# Shaping a minibinder for a plant ENTH domain

The starting design is a 63-residue minibinder of three helices, set against a largely helical surface of an ENTH domain-containing protein from Pentapetalae. All structures and binding outcomes here are computed predictions, with no affinity measurements behind them.

Target sequence: MGRLWKRASGALKDRNSILAASLARKTAHRHPEVELSVIKATSHDDTKVDYDAARVVFRLICTSPVCFRAFLWALSHRMERTCSWAVALKGVILMHGALGCDSKAVRTIGRLPFDLSSFSDGHGNPKKRWGFNDFVRAYYAFVDQKSALMLITL

Starting binder: SSSEEKRRVLRELASRSGKRLSAELIDQIEDFVYDFPEFLDPEAFEELRELLEELRRAARRRD

Computed backbone of the complex, before any changes:
């Protein structure tokens, strides 16, 4: 019951996010194609990763500063709204990979544009929840400091 | 060097965060995370592995 309900609830949230992104107007910071790929790459599904979506994200952001800024917006929007450790962890991994792109835009962002230092997932087994919460916070802190160091060492 | 600065940062973060992690829980996190290597570059993947290793060391030092 709980696992099936959590899985169904997460899938519904992802469907709603995809729909909202599909209906959004393209603006200077909002690109539906980037946003959709970010949502898919950071799904609530804690049993797998959408590698195809992640590859699309990296191709777009490593070759386009405009797409990179759209990625930062889309990822920040998702990270600041999530209570899911799976979404948060996938988001930090995606950000960590993004710092590997060889571009001036990436090397100069400084601090990350979202804050997971107080991240908390209140769902599921308390022991697992505490571990994943602590790991998400630690990993976020590392990636944030790496991003800041990249700017300072220019 | 920037490599030494990264190690120092990893150790500091692991020391603060490792107080509540067990080896069994770190193993579960590793199992989940190792599904990601295909889209991280080698440096990013190694840094993630180093963080997990430092967390394990910090968890052992508490005991």
């Amino acid at each position: 019951m709980g696992r099936l309900w959590k899985r169904a609830s997460g899938a519904l949230k992802d469907r709603n996010s995809i729909l909202a992104a599909s209906l959004a107007r393209k603006t200077a910071h909002r690109h539906p194609e980037v946003e959709l790929s970010v949502i898919k790459a950071t799904s609530h599904d804690d049993t797998k990763v959408d590698y195809d979506a992640a590859r699309v994200v990296f191709r777009l952001i490593c070759t386009s500063p405009v797409c990179f800024r759209a990625f930062l917006w889309a990822l920040s929007h998702r990270m600041e709204r999530t209570c899911s450790w799976a979404v948060a962890l996938k988001g930090v991994i995606l950000m960590h990979g993004a710092l590997g792109c060889d571009s001036k835009a990436v090397r100069t962002i400084g601090r990350l544009p979202f804050d997971l230092s107080s991240f908390s997932d209140g769902h599921g087994n308390p022991k697992k929840r505490w571990g994943f919460n602590d790991f998400v916070r630690a990993y976020y802190a590392f990636v944030d400091q790496k991003s800041a160091l990249m700017l300072i060492t220019l | 060097s920037s490599s030494e600065e990264k190690r120092r940062v990893l150790r500091e973060l692991a020391s603060r965060s490792g107080k509540r992690l067990s080896a069994e829980l770190i193993d579960q996190i590793e199992d989940f995370v190792y599904d990601f290597p295909e889209f991280l570059d080698p440096e990013a993947f190694e840094e993630l592995r180093e963080l997990l290793e430092e967390l394990r060391r910090a968890a052992r030092r508490r005991d």

Binder helix 1 lies along the target helix that carries D134, F142 and Q145. Helix 2 reaches across to target D46, Y51, W85 and I93, while helix 3 rests on target H96, F135 and Y139. Mutations are always in the binder, and each mutant is compared with the reference, the best design so far.

## R20N

What happens when asparagine replaces arginine at the end of helix 1?

Result: R20N is predicted to stabilize the complex and becomes the reference. R20 only packs against target D134. N20 hydrogen-bonds to it through both side chain and backbone and reaches target W130, while binder L21 gains target F135. A short amide probably fits this corner more closely.

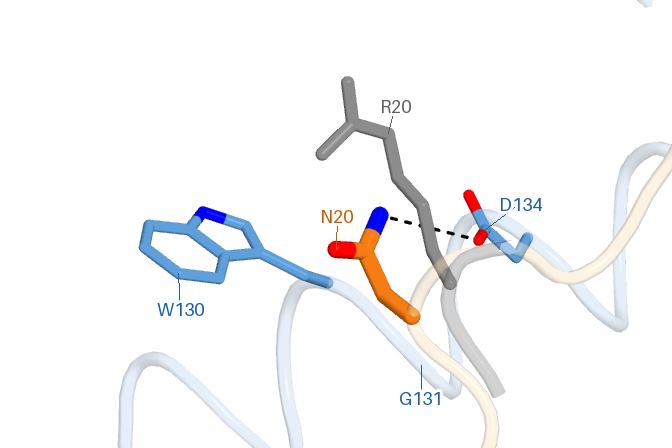
R20N near target W130, G131 and D134, with the old side chain gray, the new one orange and target residues blue. Each close-up shows one of several predicted models, with close polar atoms joined by dashes; the description keeps to bonds found in a majority of the models.

## F32K + F39I

How does helix 2 fare with these phenylalanines replaced?

Result: Predicted binding is stronger, and both mutations are kept. K32 gives up target L89 and K90, retains W85 and hydrogen-bonds to the backbone of D46, an acidic neighbor that plausibly suits lysine. I39 keeps the phenylalanine's patch around target Y51, F58 and I93, losing only L94. Either mutation could be responsible.

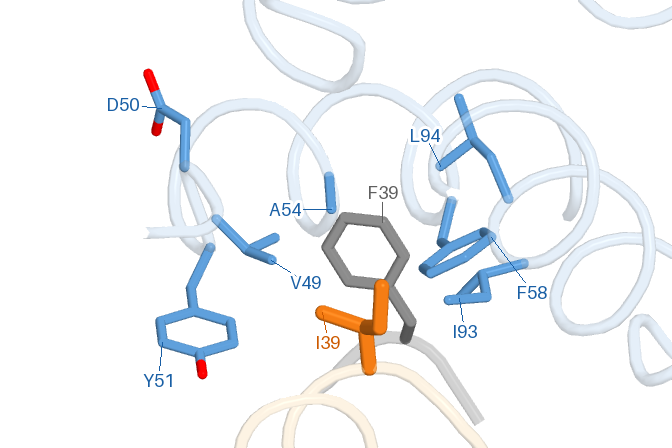
F39I among target V49, Y51, A54, F58, I93 and L94.

## E47G + L48A + L52R

What do two smaller residues and an arginine do in helix 3?

Result: Predicted binding is far weaker, with no reliable pose. In the reference, E47 hydrogen-bonds to target H96 and forms a salt bridge with K146, while L48 and L52 cover target F135. Removing those side chains and placing a charge by the ring could each hurt.

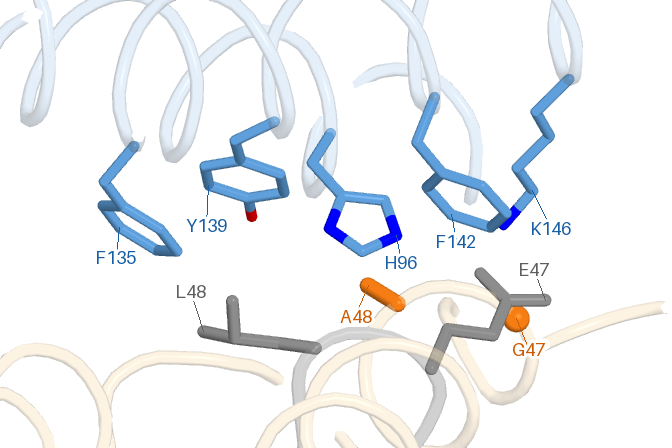
E47G + L48A laid onto the earlier pose, with target H96, F135, Y139, F142 and K146.

## E38W + L52W

What is the effect of tryptophans in helices 2 and 3?

Result: The pair is predicted to destabilize the complex greatly, leaving its placement uncertain. E38 lies against target Y51 and pairs with R55, and L52 meets target F135. Tryptophan may be too bulky at either site.

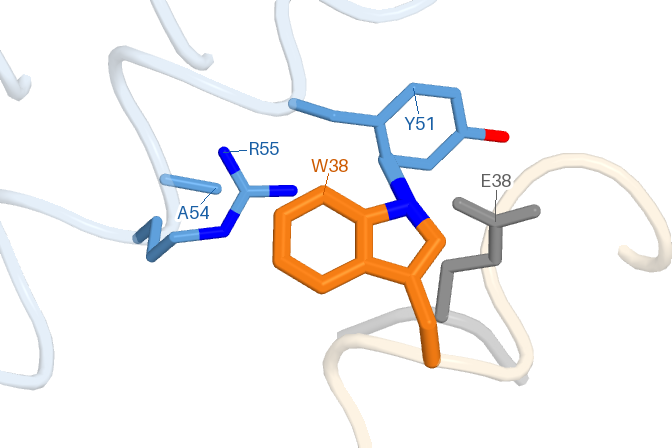
E38W beside target Y51, A54 and R55.

## L48I

Does swapping leucine for its isomer in helix 3 matter?

Result: L48I weakens predicted binding. L48 touches target F135 and Y139, whereas I48 keeps Y139 but trades F135 for H96. Binder L40 also loses that histidine. Branching closer to the backbone probably fits this aromatic surface less well.

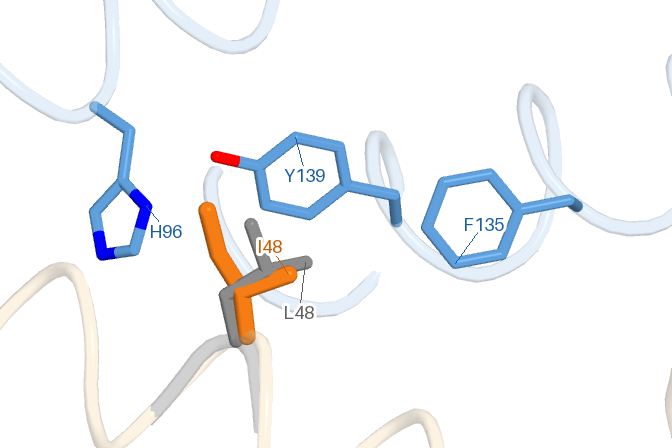
L48I with target H96, F135 and Y139.

## L10T + L21M + I39L

What follows from changing helix 1, the next loop and helix 2 together?

Result: Predicted binding is much weaker. T10 only grazes target F142, which L10 packs against. M21 loses target G131, and L39 loses target V49 and F58. The backbone hydrogen bonds from binder K19 and N20 to target D134 also go, so the losses are too widespread to assign.

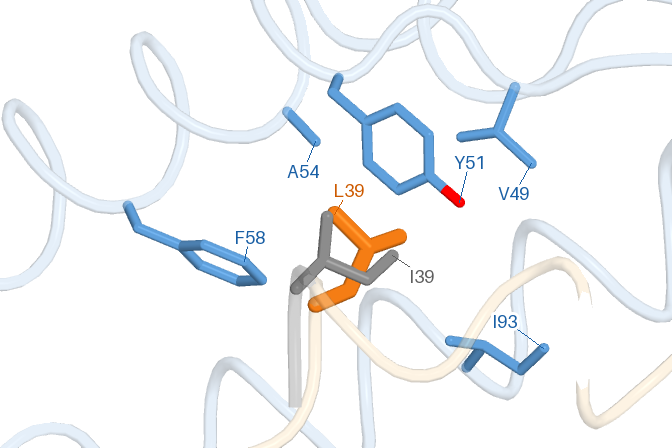
I39L among target V49, Y51, A54, F58 and I93.

## G18S + L51K

How do serine in helix 1 and lysine in helix 3 fare?

Result: This mutant is predicted to destabilize the complex severely, and its pose is unresolved. In the reference, G18 just brushes target D134 and L51 lies on target Y139. A charge at that hydrophobic contact is a likely cost, though serine may contribute.

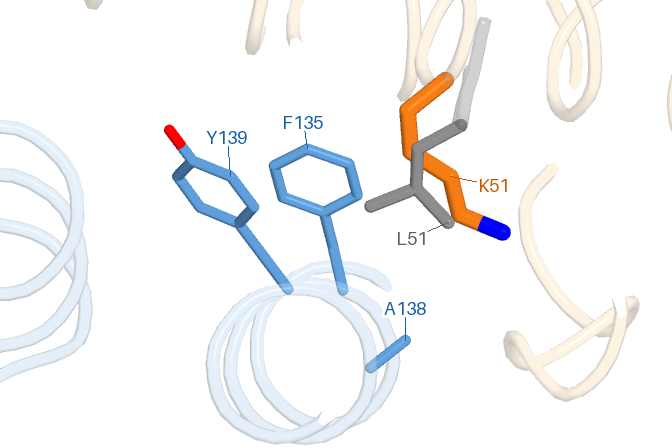
L51K near target F135, A138 and Y139.

## L10Y + L55S

What comes of enlarging a leucine in helix 1 and shrinking one in helix 3?

Result: Predicted binding weakens sharply. Y10 keeps target F142 and adds K146, but helix 1 shifts its contacts, with E5 and V9 leaving target L149 and Q145. S55 no longer holds target F135. Either the shift or the lost hydrophobic cover could explain the drop.

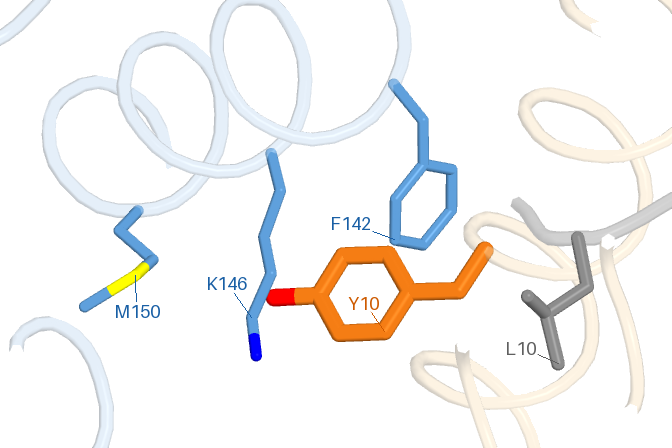
L10Y with target F142, K146 and M150, the old binder laid onto the new pose.

## L13G

What does glycine do in the middle of helix 1?

Result: L13G is predicted to destabilize the complex. L13 packs against target A141 and F142, while glycine makes no lasting contact, and neighboring binder residues change partners. Lost packing and glycine's poor helix propensity probably both count.

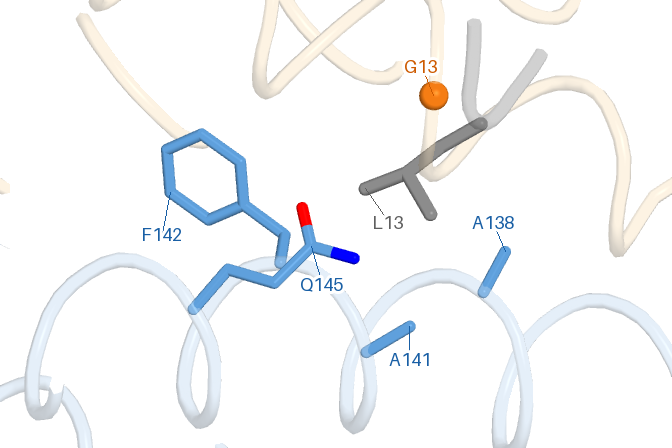
L13G facing target A138, A141, F142 and Q145.

## K6A + G18A

How does helix 1 respond to two alanines?

Result: Predicted binding is weaker. K6 lies against target F142, which A6 scarcely reaches. A18 loses glycine's faint touch on target D134, and binder K19 loses its backbone hydrogen bond there. Disturbance at either end of the helix may be responsible.

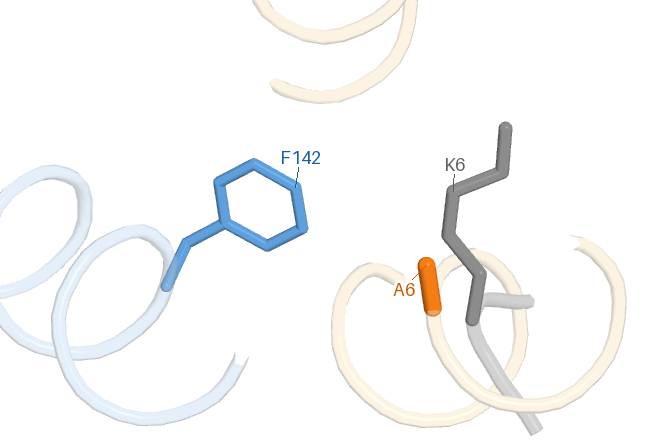
K6A beside target F142.

## L10V + V33S

What happens with smaller side chains in helices 1 and 2?

Result: Predicted binding is far weaker, and no trustworthy pose emerges. The reference has L10 on target F142 and V33 just touching target L89. Both mutations remove hydrophobic bulk, a possible cause that cannot be traced to one site.

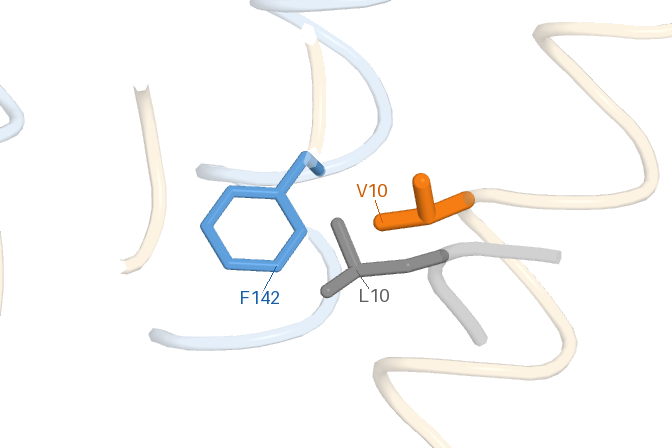
L10V beside target F142.

## S17N + Q28M

What do asparagine in helix 1 and methionine in helix 2 bring?

Result: Predicted binding is essentially unchanged, and the reference stays. N17 and M28 turn glancing contacts with target A138 and K128 into packing. Binder E5, V9 and L25 lose contacts, perhaps offsetting those gains.

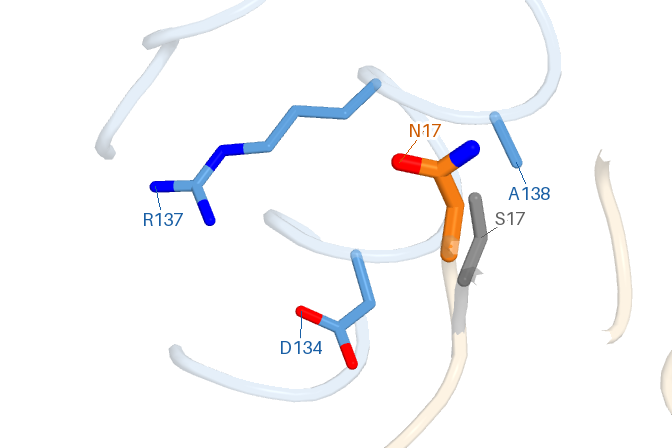
S17N near target D134, R137 and A138.

## N20I

How does isoleucine compare with asparagine at the end of helix 1?

Result: N20I is predicted to destabilize the complex greatly. I20 still touches target D134 but loses the hydrogen bonds to it and the packing on target W130. Binder K19 and L21 lose contacts too. A branched, nonpolar group seems a poor partner for this carboxylate.

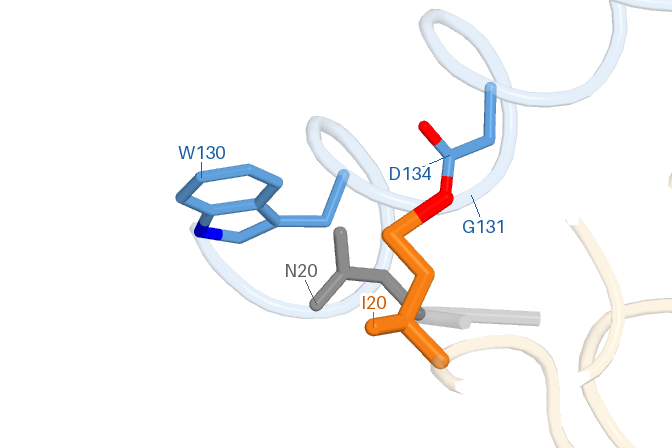
N20I with target W130, G131 and D134.

## L10R + D35P + I39V

What is the effect of arginine in helix 1 with proline and valine in helix 2?

Result: Predicted stability stays about level, so none is kept. R10 packs on target F142 as leucine does, presumably through its long aliphatic stem. P35 preserves the backbone hydrogen bond to target Y51. The smaller V39 loses target V49 and I93 but retains Y51, A54 and F58.

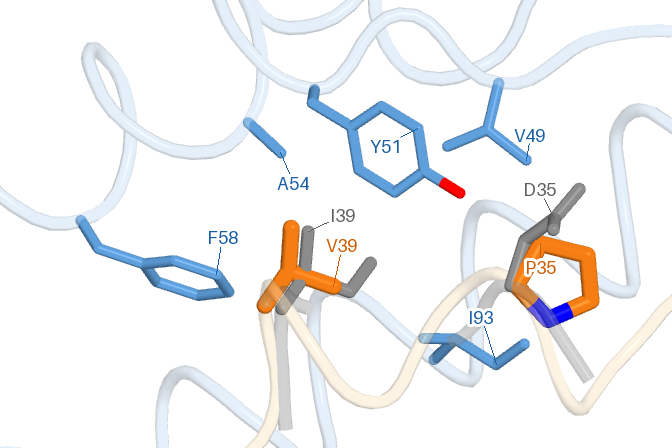
I39V + D35P with target V49, Y51, A54, F58 and I93.

## V9I + L21F

How do larger hydrophobic residues fare in helix 1 and the following loop?

Result: The pair is predicted to stabilize the complex and is carried forward. I9 keeps valine's contact with target Q145. F21 stays on target D134 and F135 but loses G131. Binder K32 and F36 gain target F132 and K90, while K19 and N20 lose their backbone hydrogen bonds to target D134. These mixed changes do not clearly explain the gain.

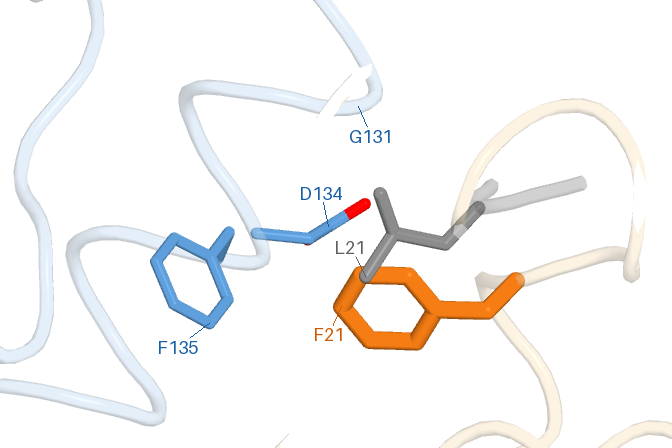
L21F beside target G131, D134 and F135.

## E38H + E47L

What happens when these glutamates in helices 2 and 3 are replaced?

Result: Predicted binding is much weaker, with no dependable pose. In the reference, E38 packs on target Y51, and E47 links target H96 and K146. Leucine can form neither that hydrogen bond nor that salt bridge, a likely cost, although H38 may share the blame.

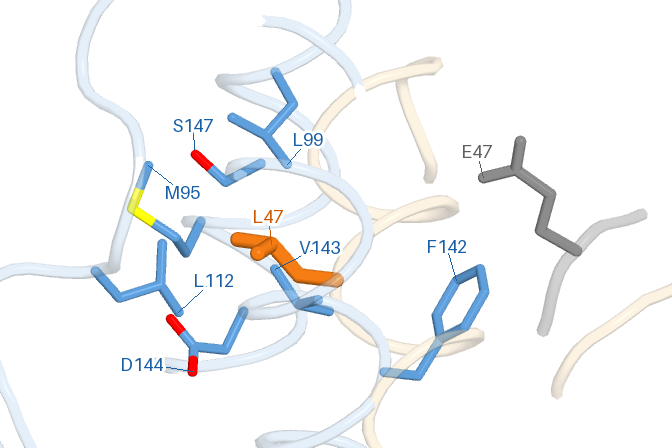
E47L laid onto the earlier pose, near target M95, L99, F142, V143 and S147.

## L13I + E38R + L52F

What does one mutation in each helix do?

Result: Together they strengthen predicted binding, giving a new reference. I13 adds target A138 to A141 and F142. R38 stays on target Y51, and F52 on target F135, where ring against ring may help. Binder K32 also gains a salt bridge with target D46. No single mutation can be credited.

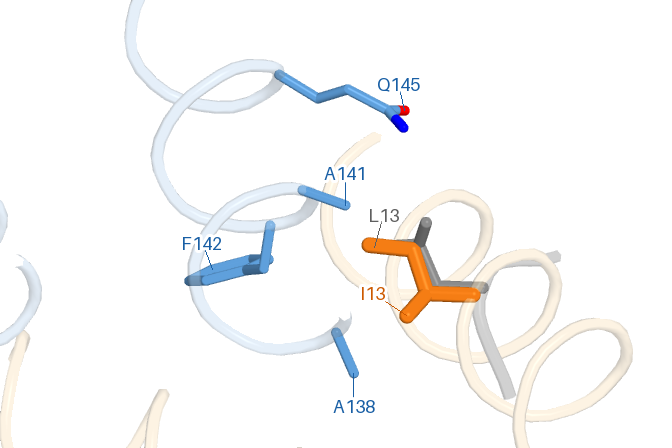
L13I against target A138, A141, F142 and Q145.

## K32R

Does the choice of basic residue in helix 2 matter?

Result: K32R leaves predicted binding about the same, so lysine stays. Arginine keeps the salt bridge to target D46 and the packing on W85 and F132, adding a hydrogen bond to the D46 backbone. Binder N20 loses its hydrogen bond to target D134, which may balance that gain.

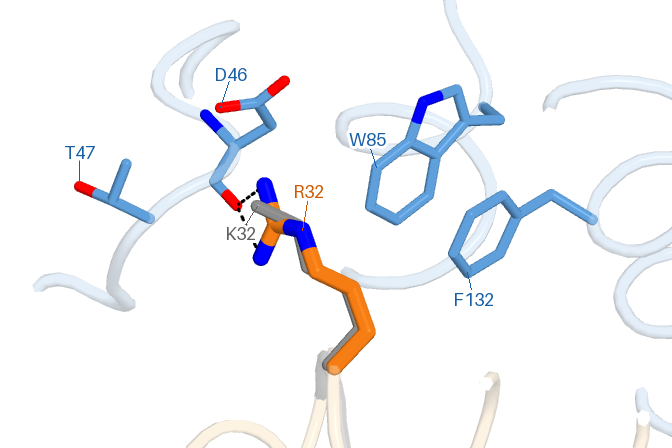
K32R with target D46, T47, W85 and F132.

## The resulting design

The best design carries V9I + L13I + R20N + L21F + F32K + E38R + F39I + L52F. Its predicted binding is far stronger than the starting design's, and its interface is modelled with confidence.

Final binder: SSSEEKRRILREIASRSGKNFSAELIDQIEDKVYDFPRILDPEAFEELRELFEELRRAARRRD

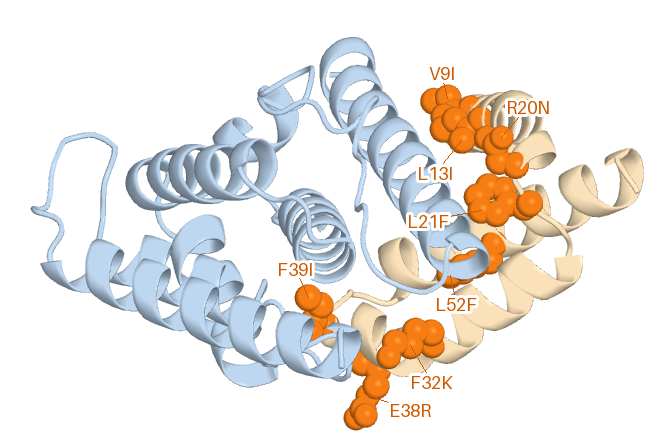
The final complex, with the target pale blue, the binder pale orange and side chains that differ from the start as orange spheres.

## What this target wants

The predictions favor hydrophobic cover for target F135 and Y139, supplied by binder F21, I29, L48, L51, F52 and L55. Along target A138, A141 and F142, they favor a substantial aliphatic residue at binder position 13 and leucine, or possibly arginine, at 10. Binder F36 and I39 cover the patch around target V49, Y51 and I93.

The favored polar partners are asparagine at 20 for target D134, lysine or arginine at 32 for target D46, and glutamate at 47 for target H96 and K146.

The clearest substitutions to avoid, each tested alone, are isoleucine at 20 or 48 and glycine at 13. Evidence from combined mutations is less certain, but it argues against losing E47, putting charged or small polar residues at 51, 52 or 55, and placing tryptophan at 38 or 52.